Q: The target is a DUF7296 domain-containing protein from Bacillales, possibly just one domain of it: MSLKYYTAHQNNSGGYFIQNNDVRETVIIQANNVEDALKKLEMITEDYSEYCPCCGERWSEYWDDEDGTEQPMIYGENVYETSPTMFRESAIIYHADGRKEIVVHESKGDI
The starting binder is an antibody Fv: VH: QVQLQQSGPELVKPGVSVKISCKASGYTFTDYSTYWVKQRPGQGLEWIGWINPRDGYTKYNEKFKGKATLTADTSSSTASMQLSSLTSEDSAVYFCARVGFNEEPYWGQGTSVTVSS VL: DIVLTQSPASLAVSLGQRATISCRASESSKLLSSRPINWYQQKPGQPPKLLIYRNDKLESGIPARFSGSGSRTDFTLTINPVEADDVATYYCQQAPNGLSTFGSGTKLEIK

Modelled complex:
Amino acid sequence: MSLKYYTAHQNNSGGYFIQNNDVRETVIIQANNVEDALKKLEMITEDYSEYCPCCGERWSEYWDDEDGTEQPMIYGENVYETSPTMFRESAIIYHADGRKEIVVHESKGDI
Amino acid sequence: QVQLQQSGPELVKPGVSVKISCKASGYTFTDYSTYWVKQRPGQGLEWIGWINPRDGYTKYNEKFKGKATLTADTSSSTASMQLSSLTSEDSAVYFCARVGFNEEPYWGQGTSVTVSS
Amino acid sequence: DIVLTQSPASLAVSLGQRATISCRASESSKLLSSRPINWYQQKPGQPPKLLIYRNDKLESGIPARFSGSGSRTDFTLTINPVEADDVATYYCQQAPNGLSTFGSGTKLEIK
Repeated sequence: MSLKYYTAHQNNSGGYFIQNNDVRETVIIQANNVEDALKKLEMITEDYSEYCPCCGERWSEYWDDEDGTEQPMIYGENVYETSPTMFRESAIIYHADGRKEIVVHESKGDI
Repeated sequence: QVQLQQSGPELVKPGVSVKISCKASGYTFTDYSTYWVKQRPGQGLEWIGWINPRDGYTKYNEKFKGKATLTADTSSSTASMQLSSLTSEDSAVYFCARVGFNEEPYWGQGTSVTVSS
Repeated sequence: DIVLTQSPASLAVSLGQRATISCRASESSKLLSSRPINWYQQKPGQPPKLLIYRNDKLESGIPARFSGSGSRTDFTLTINPVEADDVATYYCQQAPNGLSTFGSGTKLEIK
């Protein structure tokens, strides 16, 4: 019934992340259930689906939380409060209303 | 042409450390990960870990944490593996490979390590 | 952790006949078909050589007499017809979430 957020990631095992207006290191999808989230993710990643025999799929096979979250989250941390790392500089949220929102991560403690 | 040239064979005593190098040529070193496996004489393949040379990020087989340390030097296009506190169980051939999305792996020739008492 | 068990450990096959090598994963992903298998050939003194990736896709330059099949936990490499050049050890492998694991290996001999 209620909308939840489902978080998927690219694996960095293949040398680099794809970062553009469609995908980022982390893709967050707002959907009614995990099955609808998967359908949306498959459409979003269709042109970015890559495979490394030694290191696996470009996209992780697990959601962060298969039950979904009330807020957009990355590894249990609110996406708007996630600190940048050398690899994780931004996320993209696909909202249920059709909006795409790129969130650039900022250091904690900035005022 | 993609090539990975590994360092030569090592004959060492127990308790010391050894560093195996894997020099890349024929590709952009920072666009691919370097993948490491172990093979004891007459035995199967064991994955050790891989390193992403763009930022130094590593992932290890849990069995090799504390044993193997992977590094990459982008200025020389060289990946290295250090094996610490060597025992006879570390006697093996060690291979590196270039790996990446939508790419076949390309392997080095192997480095033999022999730990003799 | 995933364990890949190959059977048989060794087999002897006459030239021109079919060889069948099995690989069984100790578990499957809770997602359908999300953990593809790869097959490698290794000859003595050489590094491994990729034959089949993503269950059934033939690597460039590999003869069509090699094929892969299977689903979920049960996978098969077939060599038909077997040629003298096929004397080697064969390994299955997976890399879920960038954590690679190899099967136990199957040694093929000509009888």
Where do they meet?

A: Mainly on target loops around Asn12, Tyr51 to Cys55, and Glu57 to Tyr62. Heavy-chain CDR-H2 faces Asn12, CDR-H3 and the light chain flank the cysteine-rich stretch, and light-chain arginines pair with target Glu57 and Glu61. Numbering is sequential along each chain. Every structure and binding effect here is computed, not measured.

Q: Up, down or flat: how is binding predicted to change with heavy-chain Gly100 to Ala and Pro105 to Val, plus light-chain Pro36 to Ala and Ser100 to Tyr?

A: Down, sharply, from the starting baseline. The prolines originally rest on target Cys54 and Tyr51, while the glycine and serine graze the cysteine-rich loop. The mutant has no reliable pose, so its contacts cannot identify a culprit.

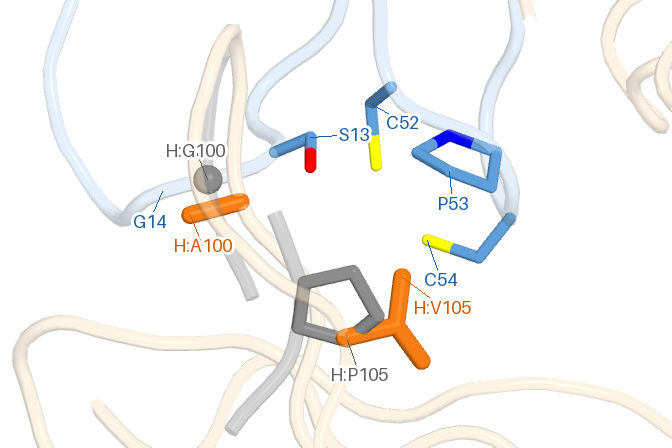
Heavy-chain Gly100 to Ala and Pro105 to Val, old side chains gray and new orange, with target Gly14, Cys52 and Cys54 in blue. Here and below, any dashes link polar atoms that lie close in one sampled model; only those that persist from model to model count as bonds in the text.

Q: Would a mutant with heavy-chain Tyr57 to Asp and Asn102 to Asp outcompete the baseline?

A: Yes, the predictions suggest so, and it becomes the baseline. In CDR-H2, Asp57 gives up the tyrosine's packing on target Phe87 but hydrogen-bonds to target Asn12, as heavy-chain Arg54 now does too. In CDR-H3, Asp102 keeps the backbone bonds to target Tyr51, though its charge sits near target Glu50. The bonds to Asn12 may explain the gain, but neither mutation is tested alone.

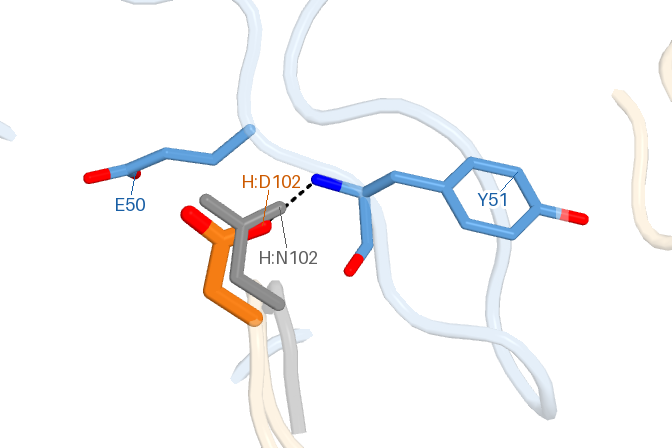
Heavy-chain Asn102 to Asp, with target Glu50 and Tyr51.

Q: Does heavy-chain Asp57 to Thr compromise predicted binding?

A: Yes, it does. Threonine still bonds to target Asn12, but heavy-chain Trp50 and Arg54 lose their contacts with that residue. The carboxylate may help organize its neighbours.

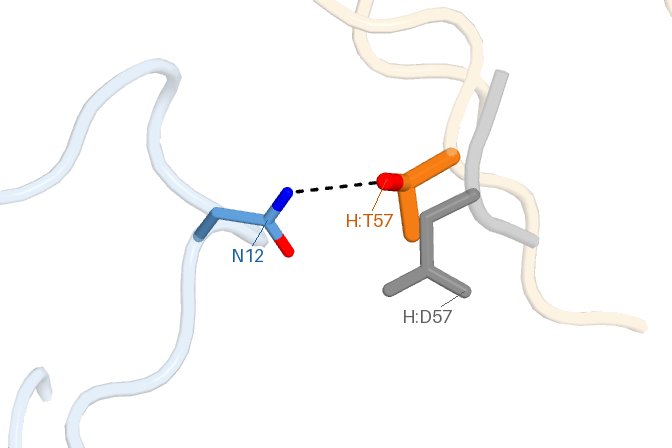
Heavy-chain Asp57 to Thr, with target Asn12.

Q: Weaker or stronger: the binder with heavy-chain Phe101 to Trp?

A: Stronger, as modelled, so it is the new baseline. Tryptophan keeps this CDR-H3 position's packing on target Asn11, Gly14, Glu50 to Cys52, Glu57 and Arg58. It also reaches target Tyr16 and hydrogen-bonds to its backbone. The larger indole probably fills the space better, and offers an NH that phenylalanine lacks.

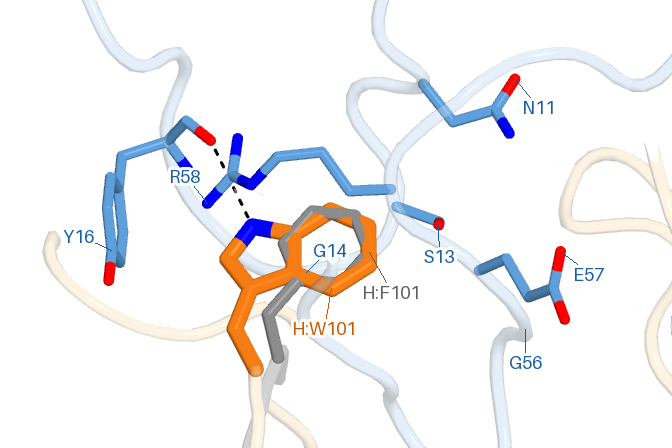
Heavy-chain Phe101 to Trp, with target Asn11, Gly14, Tyr16 and Arg58.

Q: Does the light-chain Leu32 to Gln mutant hold the target more tightly?

A: Seemingly not; its predicted grip stays similar, and the baseline stands. The CDR-L1 leucine lies against target Glu61, Tyr62 and Trp63, whereas glutamine makes no lasting contact. That packing may be dispensable, or offset by a new contact between light-chain Tyr40 and target Cys54.

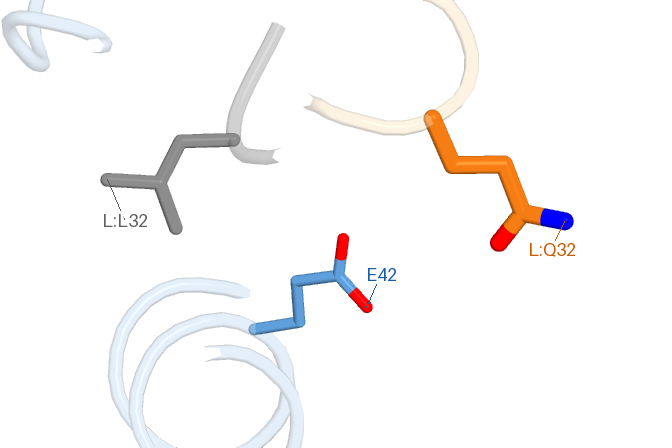
Light-chain Leu32 to Gln near target Glu42, with the old binder overlaid on the new pose.

Q: Is a mutant with heavy-chain Arg54 to Tyr and Asp57 to Val a tighter or looser binder?

A: Looser, by prediction. Both original residues hydrogen-bond to target Asn12, and the arginine also to the target Gly15 backbone. Their replacements only brush the surface, and heavy-chain Trp50 and Asn52 lose contacts with Asn12 too. This patch seems to need polar partners.

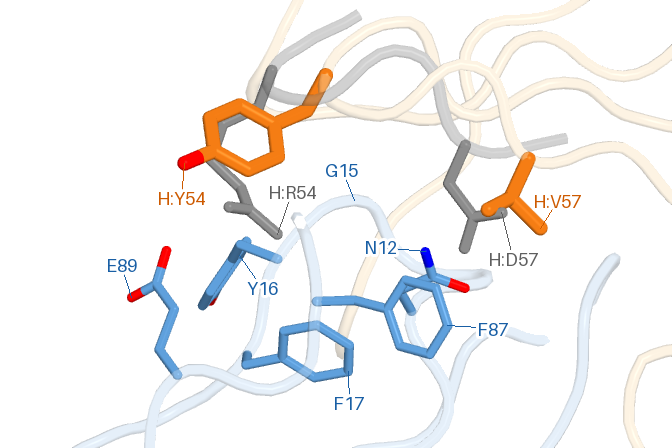
Heavy-chain Arg54 to Tyr and Asp57 to Val, with target Asn12, Gly15 and Phe87.

Q: Up, down or flat for heavy-chain Arg54 to Tyr with light-chain Arg54 to Glu, Ala95 to Leu and Gly98 to Arg?

A: Far down, in the predictions. Heavy-chain Tyr54 again loses the arginine's hydrogen bonds. Light-chain Glu54 replaces a salt bridge to target Glu57 with like charges, and light-chain Arg35 loses its bridge to target Glu61. In CDR-L3, Leu95 extends its packing from target Cys55 to Tyr51 and Gly56, and Arg98 bonds to the target Tyr62 backbone, apparently without compensating.

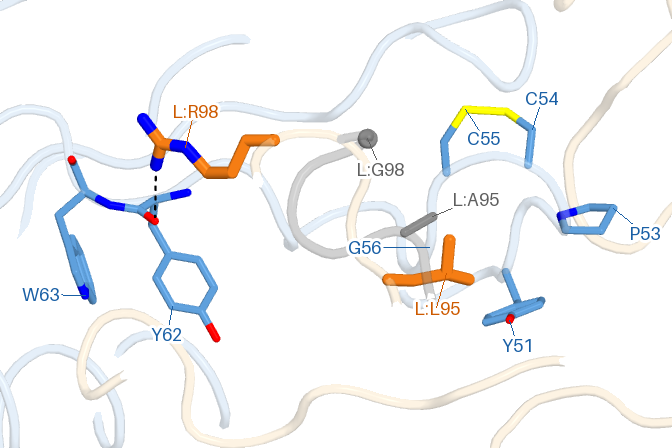
Light-chain Ala95 to Leu and Gly98 to Arg near target Tyr51, Cys55 and Tyr62, with the old binder overlaid on the new pose.

Q: Would heavy-chain Gly56 to Val, Asp102 to Asn and Pro105 to Ala, with light-chain Ala95 to Ile, outcompete the baseline?

A: No, it is predicted to lose badly. Val56 gains contact with target Met86, while Asn102 and Ala105 keep their predecessors' contacts. Ile95 spreads over target Cys54 to Gly56, but light-chain Asn38 and Gln93 lose contacts with target Pro53. Bulk at 95 may displace that loop, though the other mutations could contribute.

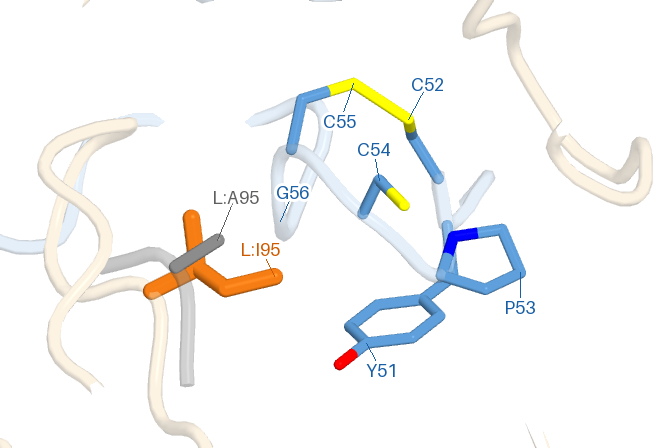
Light-chain Ala95 to Ile, with target Pro53 to Gly56.

Q: Does heavy-chain Tyr35 to Arg compromise binding?

A: Yes, severely, in the prediction. The CDR-H1 tyrosine sits against target Cys54, and with arginine no dependable pose emerges. A long, charged side chain is probably a poor substitute for a ring beside cysteine.

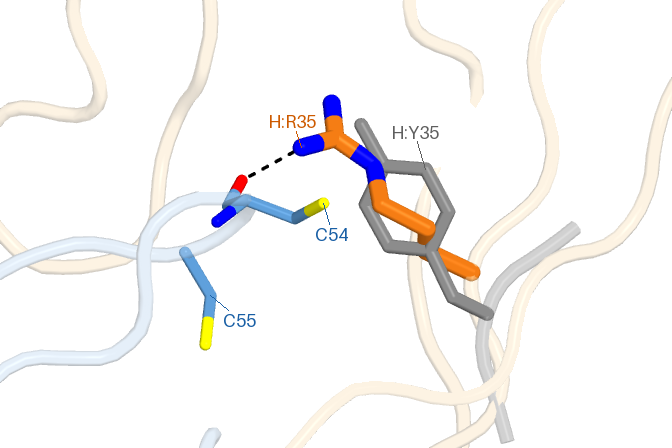
Heavy-chain Tyr35 to Arg, with target Cys54 and Cys55.

Q: Weaker or stronger with heavy-chain Gly100 to Asp and light-chain Ser33 to Gly?

A: Much weaker, as computed. Like the glycine, Asp100 only skims target Gly14 and Tyr51 to Pro53, so it brings a charge with no evident partner. Gly33 loses the serine's hydrogen bond to target Glu57 and its packing on Glu61. Either could matter, despite new backbone bonds elsewhere.

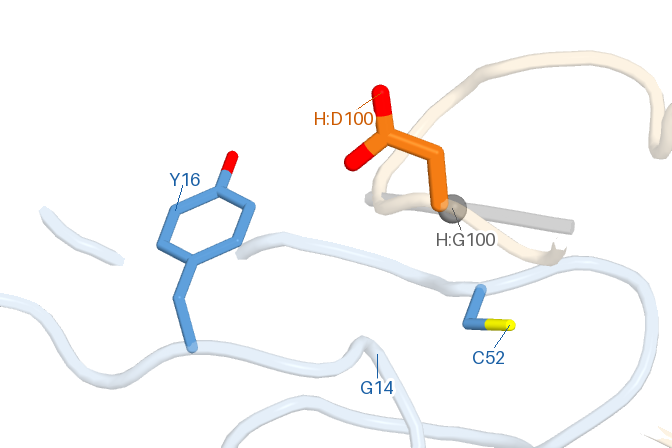
Heavy-chain Gly100 to Asp, with target Gly14, Tyr16 and Cys52.

Q: Does the light-chain Gln93 to Tyr mutant hold on more tightly?

A: Seemingly not; its predicted grip loosens greatly. The CDR-L3 glutamine bonds to the backbone at target Pro53 and Cys54. Tyrosine keeps only the Cys54 bond and packs there, while heavy-chain Val99 loses target Cys55 and light-chain Tyr53 loses target Pro53. The ring may crowd the loop out of position.

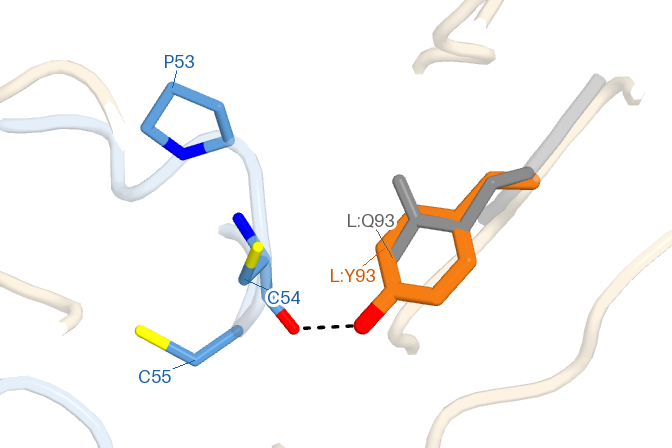
Light-chain Gln93 to Tyr, with target Pro53, Cys54 and Cys55.

Q: Tighter or looser with heavy-chain Tyr32 to Leu and Asp57 to Ser?

A: Far looser, as modelled. Position 32 just grazes target Gly14 and Gly15 either way. Ser57 keeps the bond to target Asn12 but loses packing on Phe87, and heavy-chain Trp50 slips off Asn12, as with threonine. These contacts do not fully explain so large a drop.

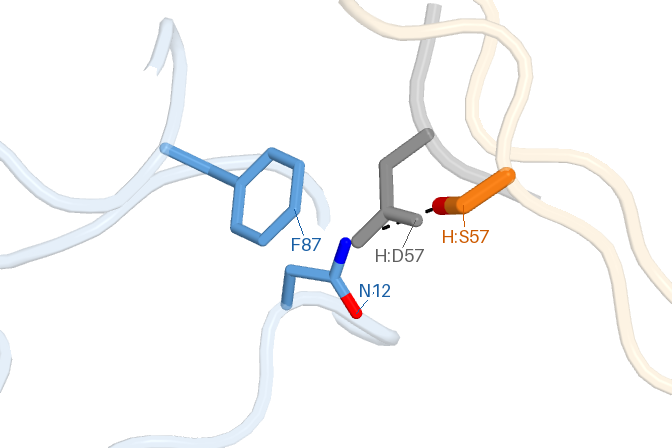
Heavy-chain Asp57 to Ser, with target Asn12 and Phe87.

Q: Up, down or flat for light-chain Pro96 to Arg?

A: Predicted binding goes down. Proline hardly touches target Glu61, and arginine merely brushes target Cys55, forming no salt bridge. Light-chain Tyr53 also loses target Pro53. The contacts explain little; proline may help shape CDR-L3.

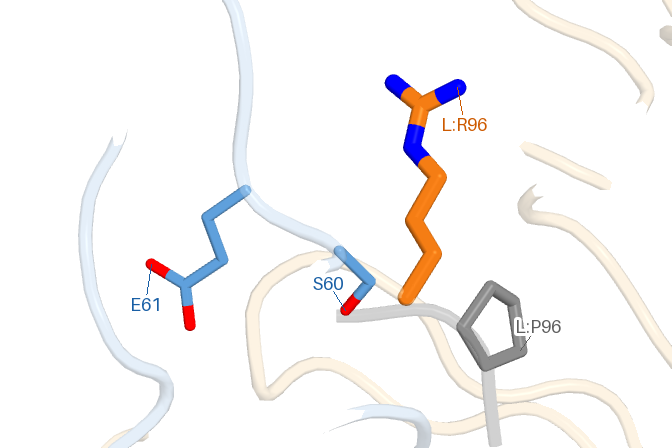
Light-chain Pro96 to Arg, with target Ser60 and Glu61.

Q: Would heavy-chain Asn52 to Ser, with light-chain Leu31 to Trp, Leu32 to Val and Glu59 to Gln, outcompete the baseline?

A: Yes, it is predicted to, and it becomes the baseline. Where Leu31 only skims the target, Trp31 packs against target Leu38, Leu41 and Glu61 to Trp63, and bonds to the Glu61 backbone. Val32 withdraws from the Glu61 to Trp63 stretch. Ser52 keeps its hold on target Gly15 but drops the bonds to Asn12, and position 59 makes no lasting contact either way. Tryptophan covering a largely hydrophobic patch is the likeliest cause, though it is not isolated.

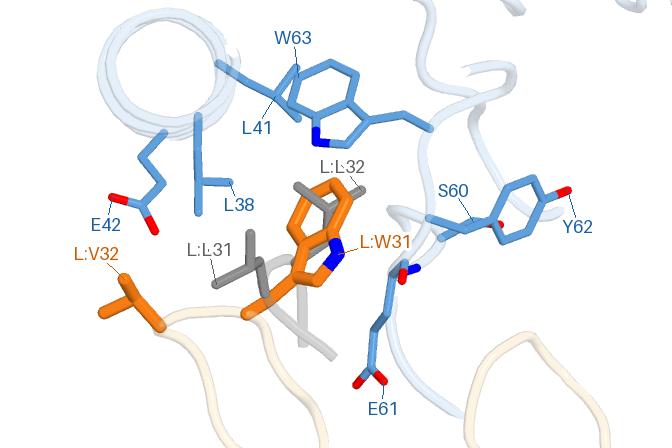
Light-chain Leu31 to Trp and Leu32 to Val, with target Leu38, Leu41, Glu61, Tyr62 and Trp63.

Q: Do heavy-chain Val99 to Ile and Trp101 to Asn compromise binding?

A: Yes, drastically, by prediction, and no trustworthy pose remains. In the baseline, Val99 nestles against target Cys52, Cys54 and Cys55, and Trp101 spans the target loops. Losing that broad ring probably hurts, and isoleucine may also crowd the cysteines.

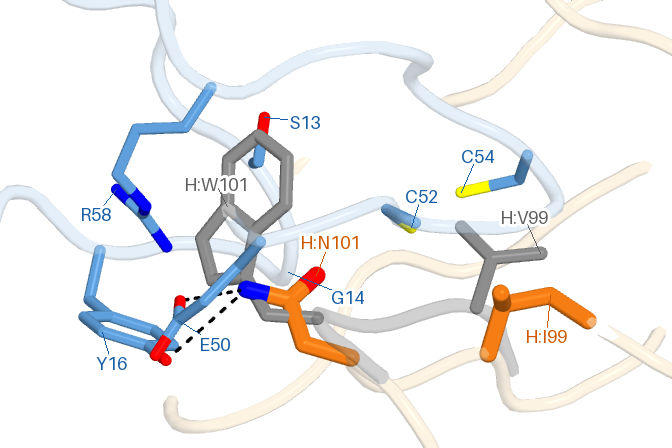
Heavy-chain Val99 to Ile and Trp101 to Asn, with target Tyr16, Cys52, Cys54 and Arg58.

Q: Weaker or stronger with heavy-chain Asp57 to Asn and light-chain Ser100 to Phe?

A: Much weaker, in the predictions. Asn57 still bonds to target Asn12 but no longer packs on it, and heavy-chain Ser52 loses packing on target Gly15. Phe100 presses on target Cys54, which serine only grazes. Lost charge, crowding or both may be responsible.

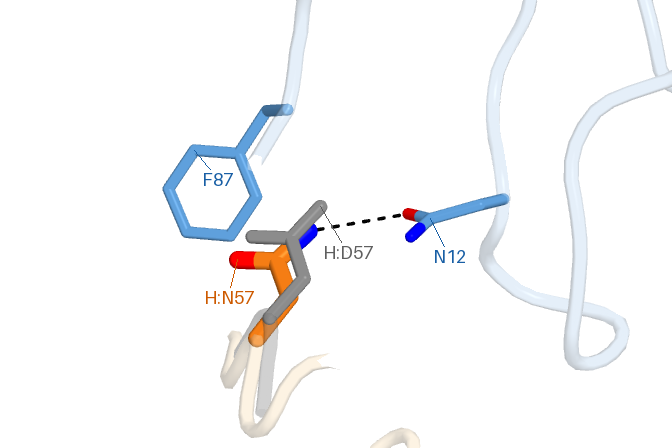
Heavy-chain Asp57 to Asn, with target Asn12 and Phe87.

Q: Which design comes out best?

A: The one carrying heavy-chain Ser52, Asp57, Trp101 and Asp102 with light-chain Trp31, Val32 and Gln59. It is predicted to bind far better than the start, with a confidently modelled interface: VH: QVQLQQSGPELVKPGVSVKISCKASGYTFTDYSTYWVKQRPGQGLEWIGWISPRDGDTKYNEKFKGKATLTADTSSSTASMQLSSLTSEDSAVYFCARVGWDEEPYWGQGTSVTVSS VL: DIVLTQSPASLAVSLGQRATISCRASESSKWVSSRPINWYQQKPGQPPKLLIYRNDKLQSGIPARFSGSGSRTDFTLTINPVEADDVATYYCQQAPNGLSTFGSGTKLEIK

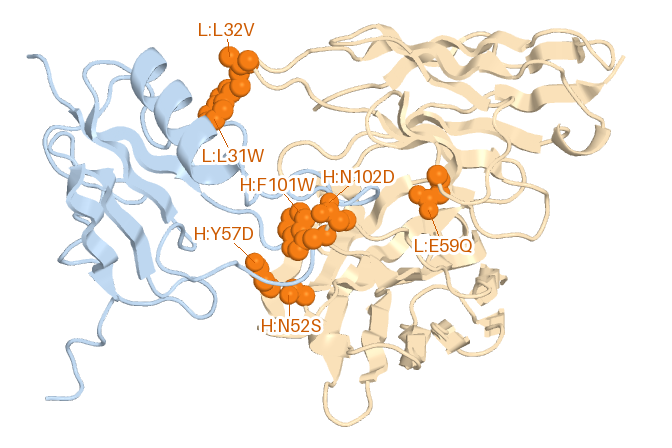
The final complex, target pale blue and binder pale orange, with side chains that differ from the start as orange spheres.

Q: What does this target want from a binder?

A: The predictions favor tryptophan at heavy-chain 101, reaching target Tyr16, and probably at light-chain 31, covering target Leu38, Leu41 and Trp63. Around target Asn12 they favor a polar network with heavy-chain Asp57; a neutral hydrogen-bonding side chain seems insufficient. They also support keeping light-chain Arg35 and Arg54 opposite target Glu61 and Glu57.

Around target Pro53 to Cys55, they favor the existing close fit of heavy-chain Tyr35, Val99 and Gly100 with light-chain Gln93, Ala95 and Ser100, and leaving the CDR prolines in place. Several of these preferences rest on combined mutations, but the pattern argues against adding bulk or charge beside the target's cysteines, even where that creates new contacts.